Q: The target is an aspartyl protease from unclassified Candidatus Kentron: MGMFKKSVTVSNLFHMDKRFQADFWVDTGALYSFIPEDFLEEIHVEPTGKRNLILADGRTDTRLFGACNFEIDGFEEAVPCPIIFAPKASLFLLGATALENFGVGVDPISRDLKPILAVMGGFLASSGKAN

The starting minibinder is: DFDIEEAKKKFNIWLFENFNPITGIRFLLLIDESKKKPKYEILELPGDTPEEKIKEALKKAVEKLQ

A: All structures and binding changes discussed here are computed predictions, not laboratory measurements.

Q: Binder Leu29 rests on target Leu13 and Pro80, and binder Pro38 on target Phe14. Does changing Leu29 to Met and Pro38 to Val weaken binding?

A: Yes, predicted binding is far weaker, so the start remains the working design. No reliable bound arrangement emerges, and either substitution could be responsible.

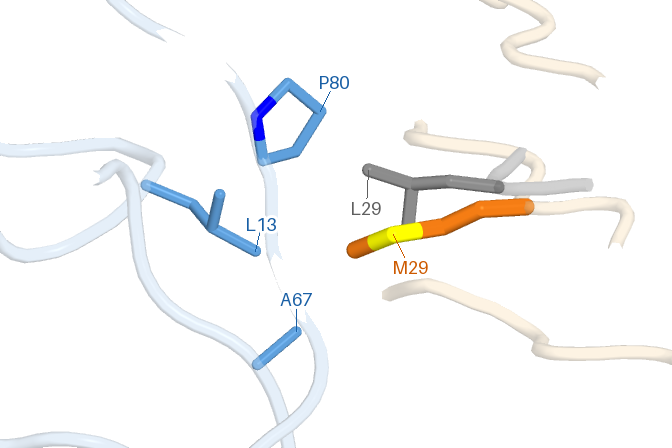
Leu29 to Met near target Leu13, Ala67 and Pro80, with the old side chain gray, the new one orange and target residues blue. Throughout, dashed lines are the polar contacts of just the one model drawn; the discussion ignores those that don't recur across predictions.

Q: Binder Phe16 lies against target Val79 and Pro80. How does Phe16 to Met rank against the working design?

A: Below it in predicted binding. Methionine keeps only Pro80, and binder Asn20 loses its hydrogen bond to target Glu100. A broad ring probably covers this nonpolar patch better than a flexible chain.

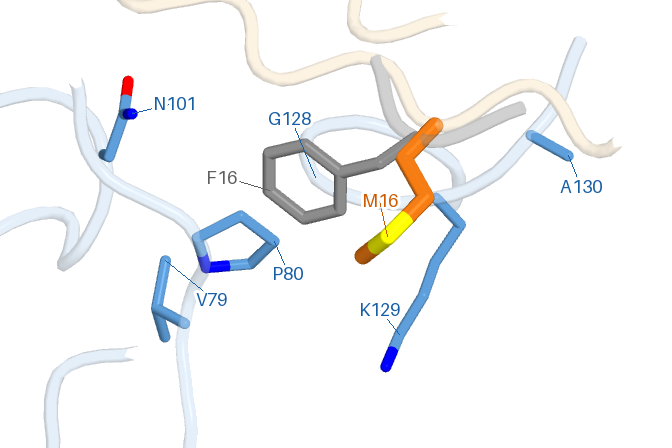
Phe16 to Met near target Val79, Pro80 and Asn101.

Q: Binder Glu41 grazes target Thr48, while binder Glu44 hydrogen-bonds to target Tyr32 and forms a salt bridge with target Arg51. Is binding better or worse with Glu41 to Trp and Glu44 to Arg?

A: Far worse in the prediction, with no credible complex. Placing a positive charge beside Arg51 is a plausible cause, though the tryptophan may contribute.

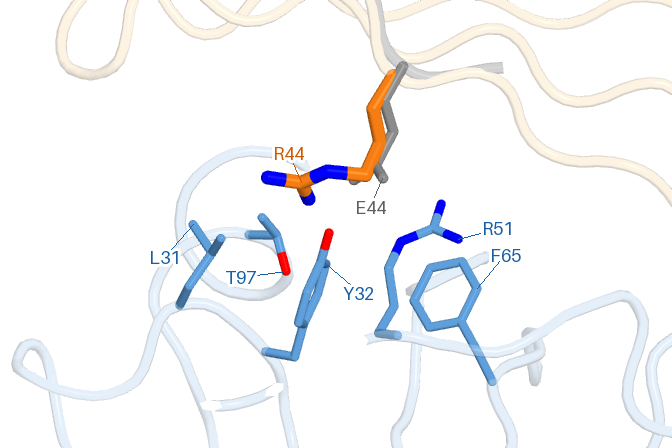
Glu44 to Arg, overlaid on the earlier pose, near target Tyr32 and Arg51.

Q: Binder Glu5 has no steady target contact, and binder Glu17 only brushes target Ser126. Do Glu5 to Ala and Glu17 to Lys favor or disfavor binding?

A: Neither; predicted binding is about equal, and the working design stays. Neither new residue holds the target. The binder shifts, gaining contact with target Leu31 but losing hydrogen bonds to target Glu100 and Asn101, changes that may offset each other.

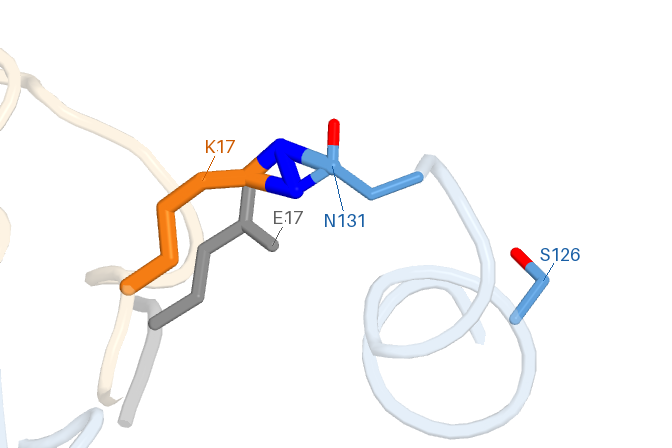
Glu17 to Lys with target Ser126 and Asn131.

Q: Binder Asn18, in a loop, hydrogen-bonds to target Asn101 and the backbone of target Glu100; binder Lys36 has no lasting contact. Do Asn18 to Pro and Lys36 to Glu make a weaker binder?

A: No, a far stronger one by prediction, and this mutant becomes the working design. Pro18 only skims Glu100, and Glu36 stays free. However, the binder shifts so that its Trp14 meets target Pro80 and its Phe19 lies against Glu100, adding a backbone hydrogen bond. Proline may stiffen the loop in a useful shape, but neither substitution can take sole credit.

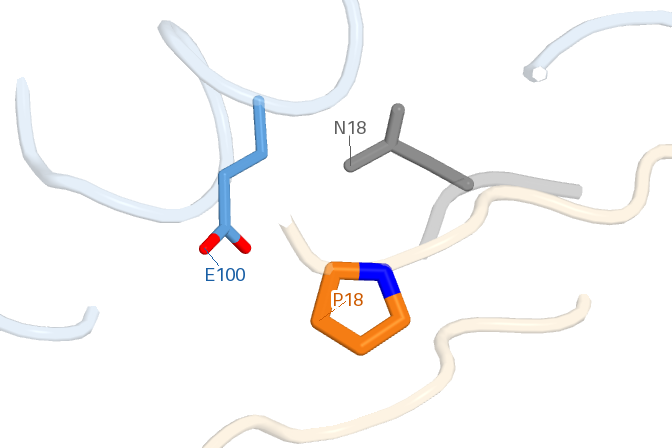
Asn18 to Pro near target Glu100, with the old binder overlaid on the new pose.

Q: Binder Glu17 bonds through its backbone to target Ser127, and binder Phe19 touches target Glu100, Gly103 and Ile116. Where does Glu17 to Tyr with Phe19 to Arg rank?

A: Below the working design, as modelled. Tyr17 just reaches target Gly121, and Arg19 lies on target Ala118 instead. Losing the ring's packing may be the cost, though both positions lose their former partners.

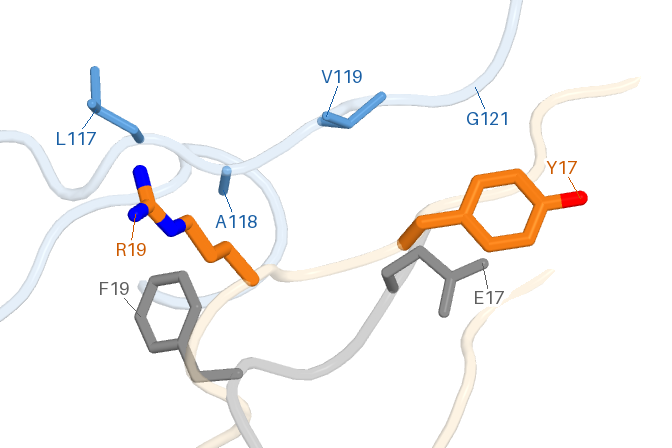
Phe19 to Arg and Glu17 to Tyr near target Ala118 and Gly121, with the old binder overlaid on the new pose.

Q: In the binder's first strand, Asn12 grazes target Lys129, and Leu15 shares a backbone hydrogen bond with target Gly128. Do Asn12 to Glu and Leu15 to Ser leave binding better or worse?

A: Better, the prediction says, and both are carried forward. Glu12 forms a salt bridge with Lys129, while Ser15 keeps the backbone bond and touches target Leu124. The backbones of binder Lys8, Phe11 and Ile13 gain hydrogen bonds to target Asn131. The charge pair may help secure this end of the target, although the serine could also matter.

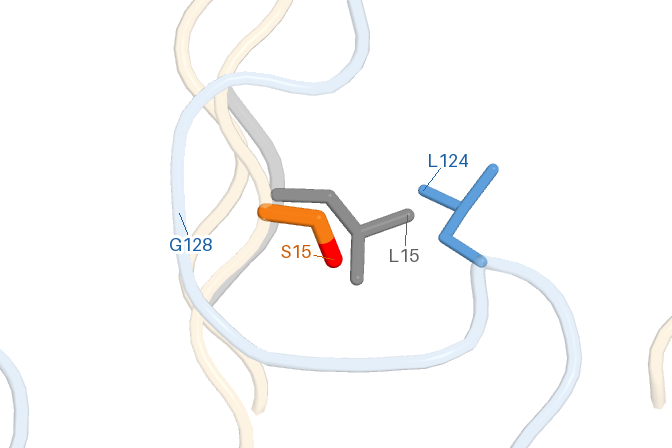
Leu15 to Ser near target Leu124 and Gly128.

Q: Leu58, in the binder's second helix, lightly touches target Phe123. Does Leu58 to Gln favor or disfavor binding?

A: It disfavors predicted binding. Gln58 makes no steady contact, and the binder loses some packing against target Gly128 and Ala130. So light a contact hardly explains this; a polar residue may unsettle the binder's own helix packing.

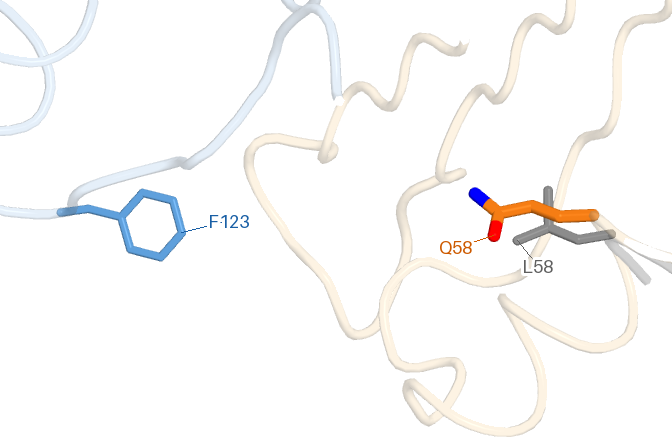
Leu58 to Gln near target Phe123.

Q: Binder Leu29 still sits on target Leu13 and Pro80. Does Leu29 to Gln alone weaken binding?

A: Yes, greatly in the prediction, which finds no dependable placement for the binder. A polar amide probably suits these nonpolar neighbors poorly, since it must shed water without gaining good hydrogen-bond partners.

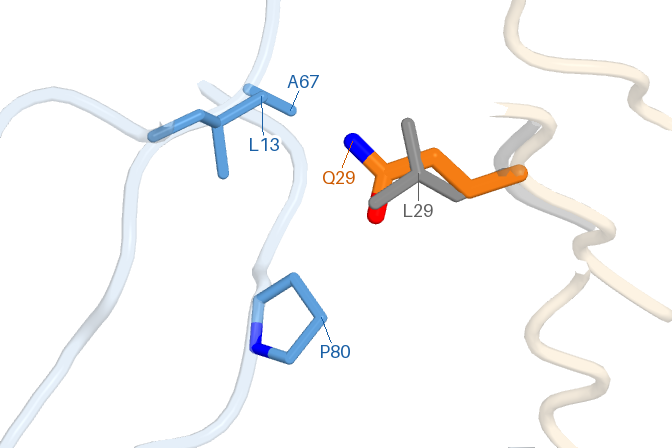
Leu29 to Gln, overlaid on the earlier pose, near target Leu13, Ala67 and Pro80.

Q: Binder Phe16 now contacts target Val79, Pro80, Asn101, Ser127 and Gly128. How does Phe16 to Tyr rank?

A: Below the working design in predicted binding. Tyrosine keeps the same neighbors, though binder Ile13 loses its backbone bond to target Asn131. The local contacts offer no clear explanation; perhaps the added hydroxyl is awkward to accommodate.

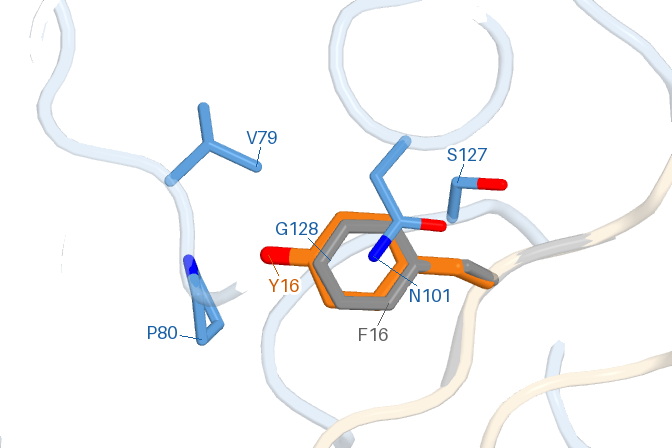
Phe16 to Tyr among target Val79, Pro80, Asn101, Ser127 and Gly128.

Q: Ile42, in the binder's third strand, covers target Thr48, Phe65, Gly66 and Ala67. Is binding better or worse with Ile42 to Glu?

A: Far worse, as computed, with no trustworthy bound structure. Burying a charge against this largely nonpolar strand surface is probably costly.

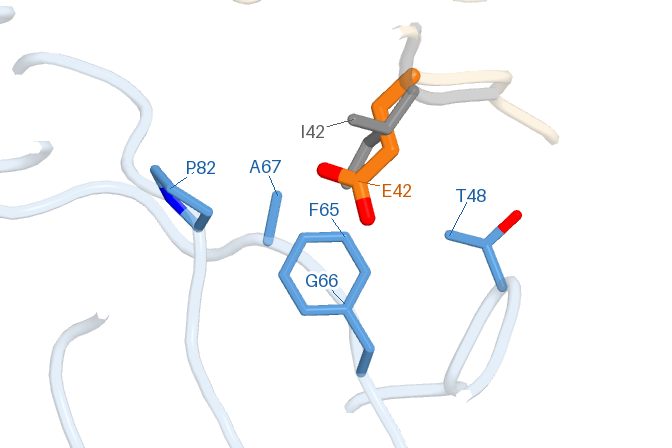
Ile42 to Glu, overlaid on the earlier pose, near target Thr48, Phe65, Gly66 and Ala67.

Q: Binder Phe19 nestles against target Glu100, Gly103 and Ile116. Does Phe19 to Gln by itself favor or disfavor binding?

A: It disfavors modelled binding. Gln19 only brushes Glu100 and Ile116, and the binder's backbone bonds to target Asn131 disappear. Together with the arginine mutant, this suggests the site prefers a large nonpolar side chain.

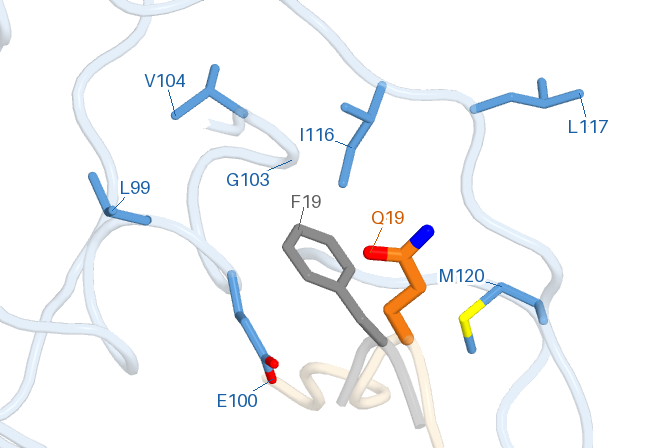
Phe19 to Gln near target Glu100, Gly103 and Ile116.

Q: Binder Glu44 hydrogen-bonds to target Tyr32 and pairs with target Arg51. Does Glu44 to Tyr make a weaker binder?

A: Yes, a far weaker one by prediction. Tyrosine touches target Tyr32, Arg51, Phe65 and Pro82, but the hydrogen bond and salt bridge are gone. Broader packing apparently cannot replace them.

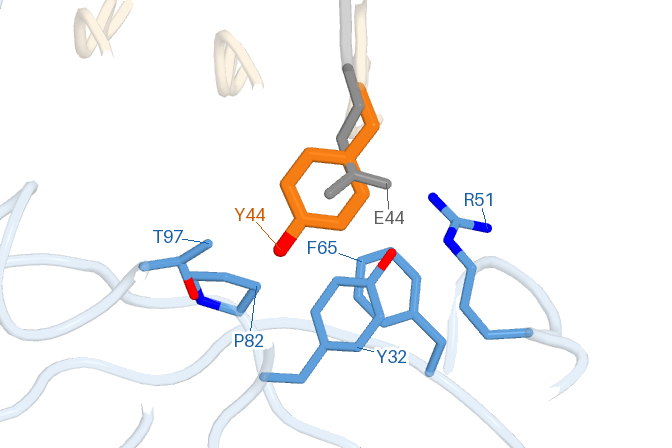
Glu44 to Tyr near target Tyr32, Arg51, Phe65 and Pro82.

Q: How does Glu44 to Asp rank, shortening the binder side chain that engages target Tyr32 and Arg51?

A: Above the working design in predicted binding, so it takes over. Asp44 keeps the hydrogen bond and salt bridge and touches target Phe65. Binder Phe27 gains target Cys81, while binder Glu17 and Leu58 engage target Phe123. The shorter acid may let the surfaces settle closer.

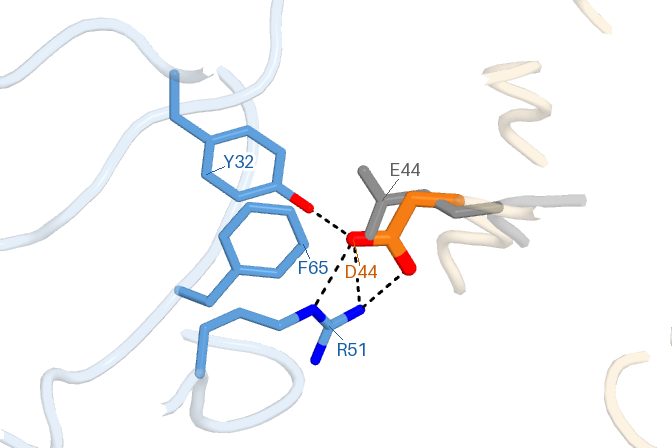
Glu44 to Asp near target Tyr32, Arg51 and Phe65.

Q: Binder Phe11 contacts the target only through a backbone hydrogen bond to Asn131. Does Phe11 to His leave binding better or worse?

A: Far worse in the prediction, and no convincing complex forms. The contacts don't explain it, since histidine offers the same backbone. The phenyl ring may support the binder's own fold.

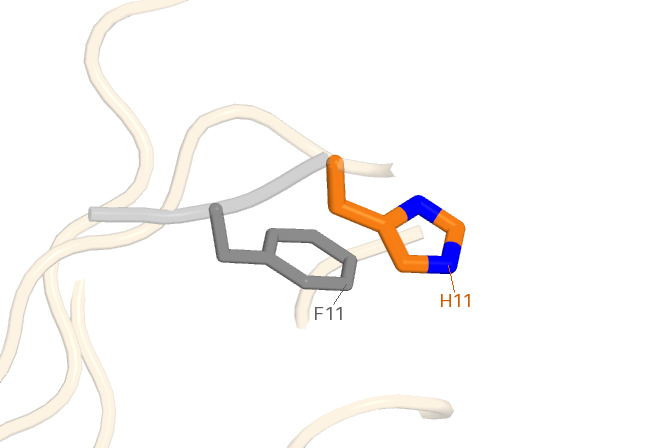
Phe11 to His, overlaid on the earlier pose, with no target residue close enough to draw.

Q: Binder Glu12 pairs with target Lys129, and binder Ser15 contacts target Leu124 and Gly128. Does reverting Glu12 to Asn and Ser15 to Leu favor or disfavor binding?

A: It disfavors predicted binding, so Glu12 and Ser15 stay. Leu15 keeps serine's contacts, while Asn12 touches Lys129 without a salt bridge, and binder Glu17 releases target Gly122 and Phe123. That points toward the charge pair without isolating it.

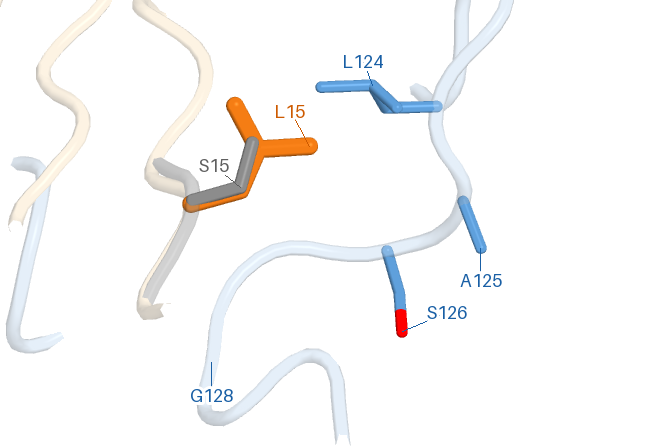
Ser15 to Leu near target Leu124 and Gly128.

Q: Binder Phe16 meets target Val79, Pro80, Asn101 and Gly128; binder Phe27 meets target Cys81 and Pro82. Do Phe16 to Gln and Phe27 to Ile weaken binding?

A: Yes, predicted binding falls sharply, leaving no reliable arrangement. Removing both rings probably strips nonpolar cover from this target strand, though each one's share is unknown.

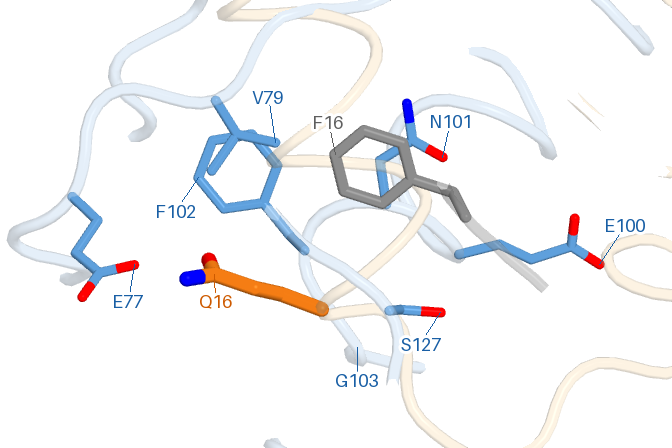
Phe16 to Gln, overlaid on the earlier pose, near target Val79 and Asn101.

Q: Binder Asp44 engages target Tyr32, Arg51 and Phe65. Where does Asp44 to Arg rank?

A: Far below the working design, as computed, with no well-defined complex. Here arginine alone is enough, plausibly because attraction to Arg51 becomes repulsion.

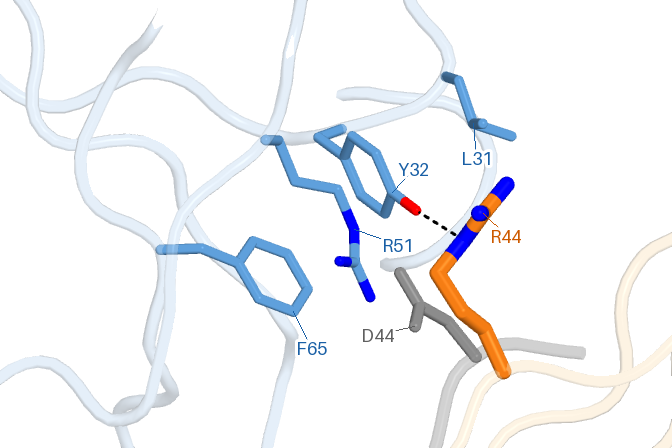
Asp44 to Arg near target Tyr32, Arg51 and Phe65.

Q: Ile4, in the binder's first helix, leans on target Leu124. Is binding better or worse with Ile4 to Ser?

A: Worse, by prediction. Ser4 has no steady contact, and binder Lys8, Phe11 and Ile13 lose interactions with target Asn131. The larger nonpolar side chain may help hold the target's tail in place.

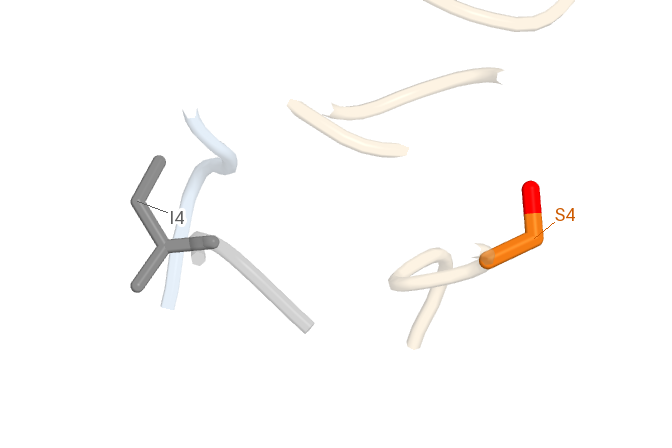
Ile4 to Ser, with the old binder overlaid on the new pose and no target residue close enough to draw.

Q: Which design is best overall?

A: The one carrying Asn12 to Glu, Leu15 to Ser, Asn18 to Pro, Lys36 to Glu and Glu44 to Asp. It is predicted to bind far better than the start, with a confidently modelled interface.

Its sequence is: DFDIEEAKKKFEIWSFEPFNPITGIRFLLLIDESKEKPKYEILDLPGDTPEEKIKEALKKAVEKLQ

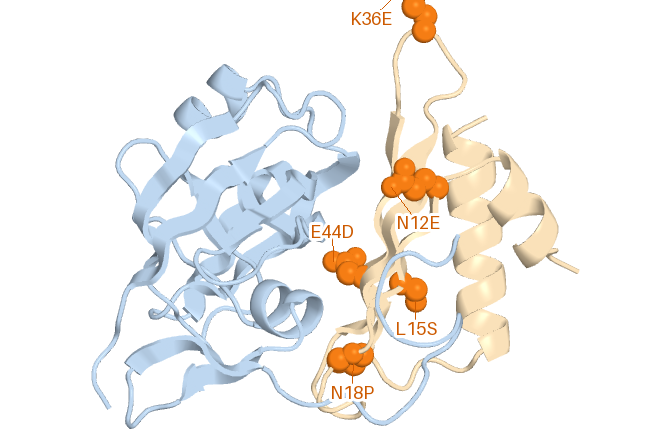
The whole final complex, with the target pale blue, the binder pale orange and side chains that differ from the start as orange spheres.

Q: What does this target want from a binder?

A: The predictions favor a nonpolar center: binder Phe16 and Leu29 around target Pro80, binder Ile42 over target Phe65 through Ala67, and binder Phe19 against target Gly103, Val104 and Ile116. Binder Trp14 and Phe27 extend the cover along target Pro80 through Pro82, and binder Tyr40 reaches target Leu13 and Phe14, though no mutant isolates their contributions.

Around that center, they favor an acid at binder position 44, Asp over Glu, facing target Tyr32 and Arg51. Along the target's tail, they favor backbone hydrogen bonds from the binder's first strand, binder Glu12 beside target Lys129, and binder Ile4 on target Leu124. In the binder, Glu12 is supported only together with Ser15, and Pro18 only together with Glu36.

The predictions disfavor polar or charged replacements for binder Ile4, Phe19, Leu29 and Ile42, Arg or Tyr at position 44, and even Met or Tyr in place of Phe16. They also favor keeping binder Phe11 and Leu58, so a side chain with little target contact should not be assumed free to change.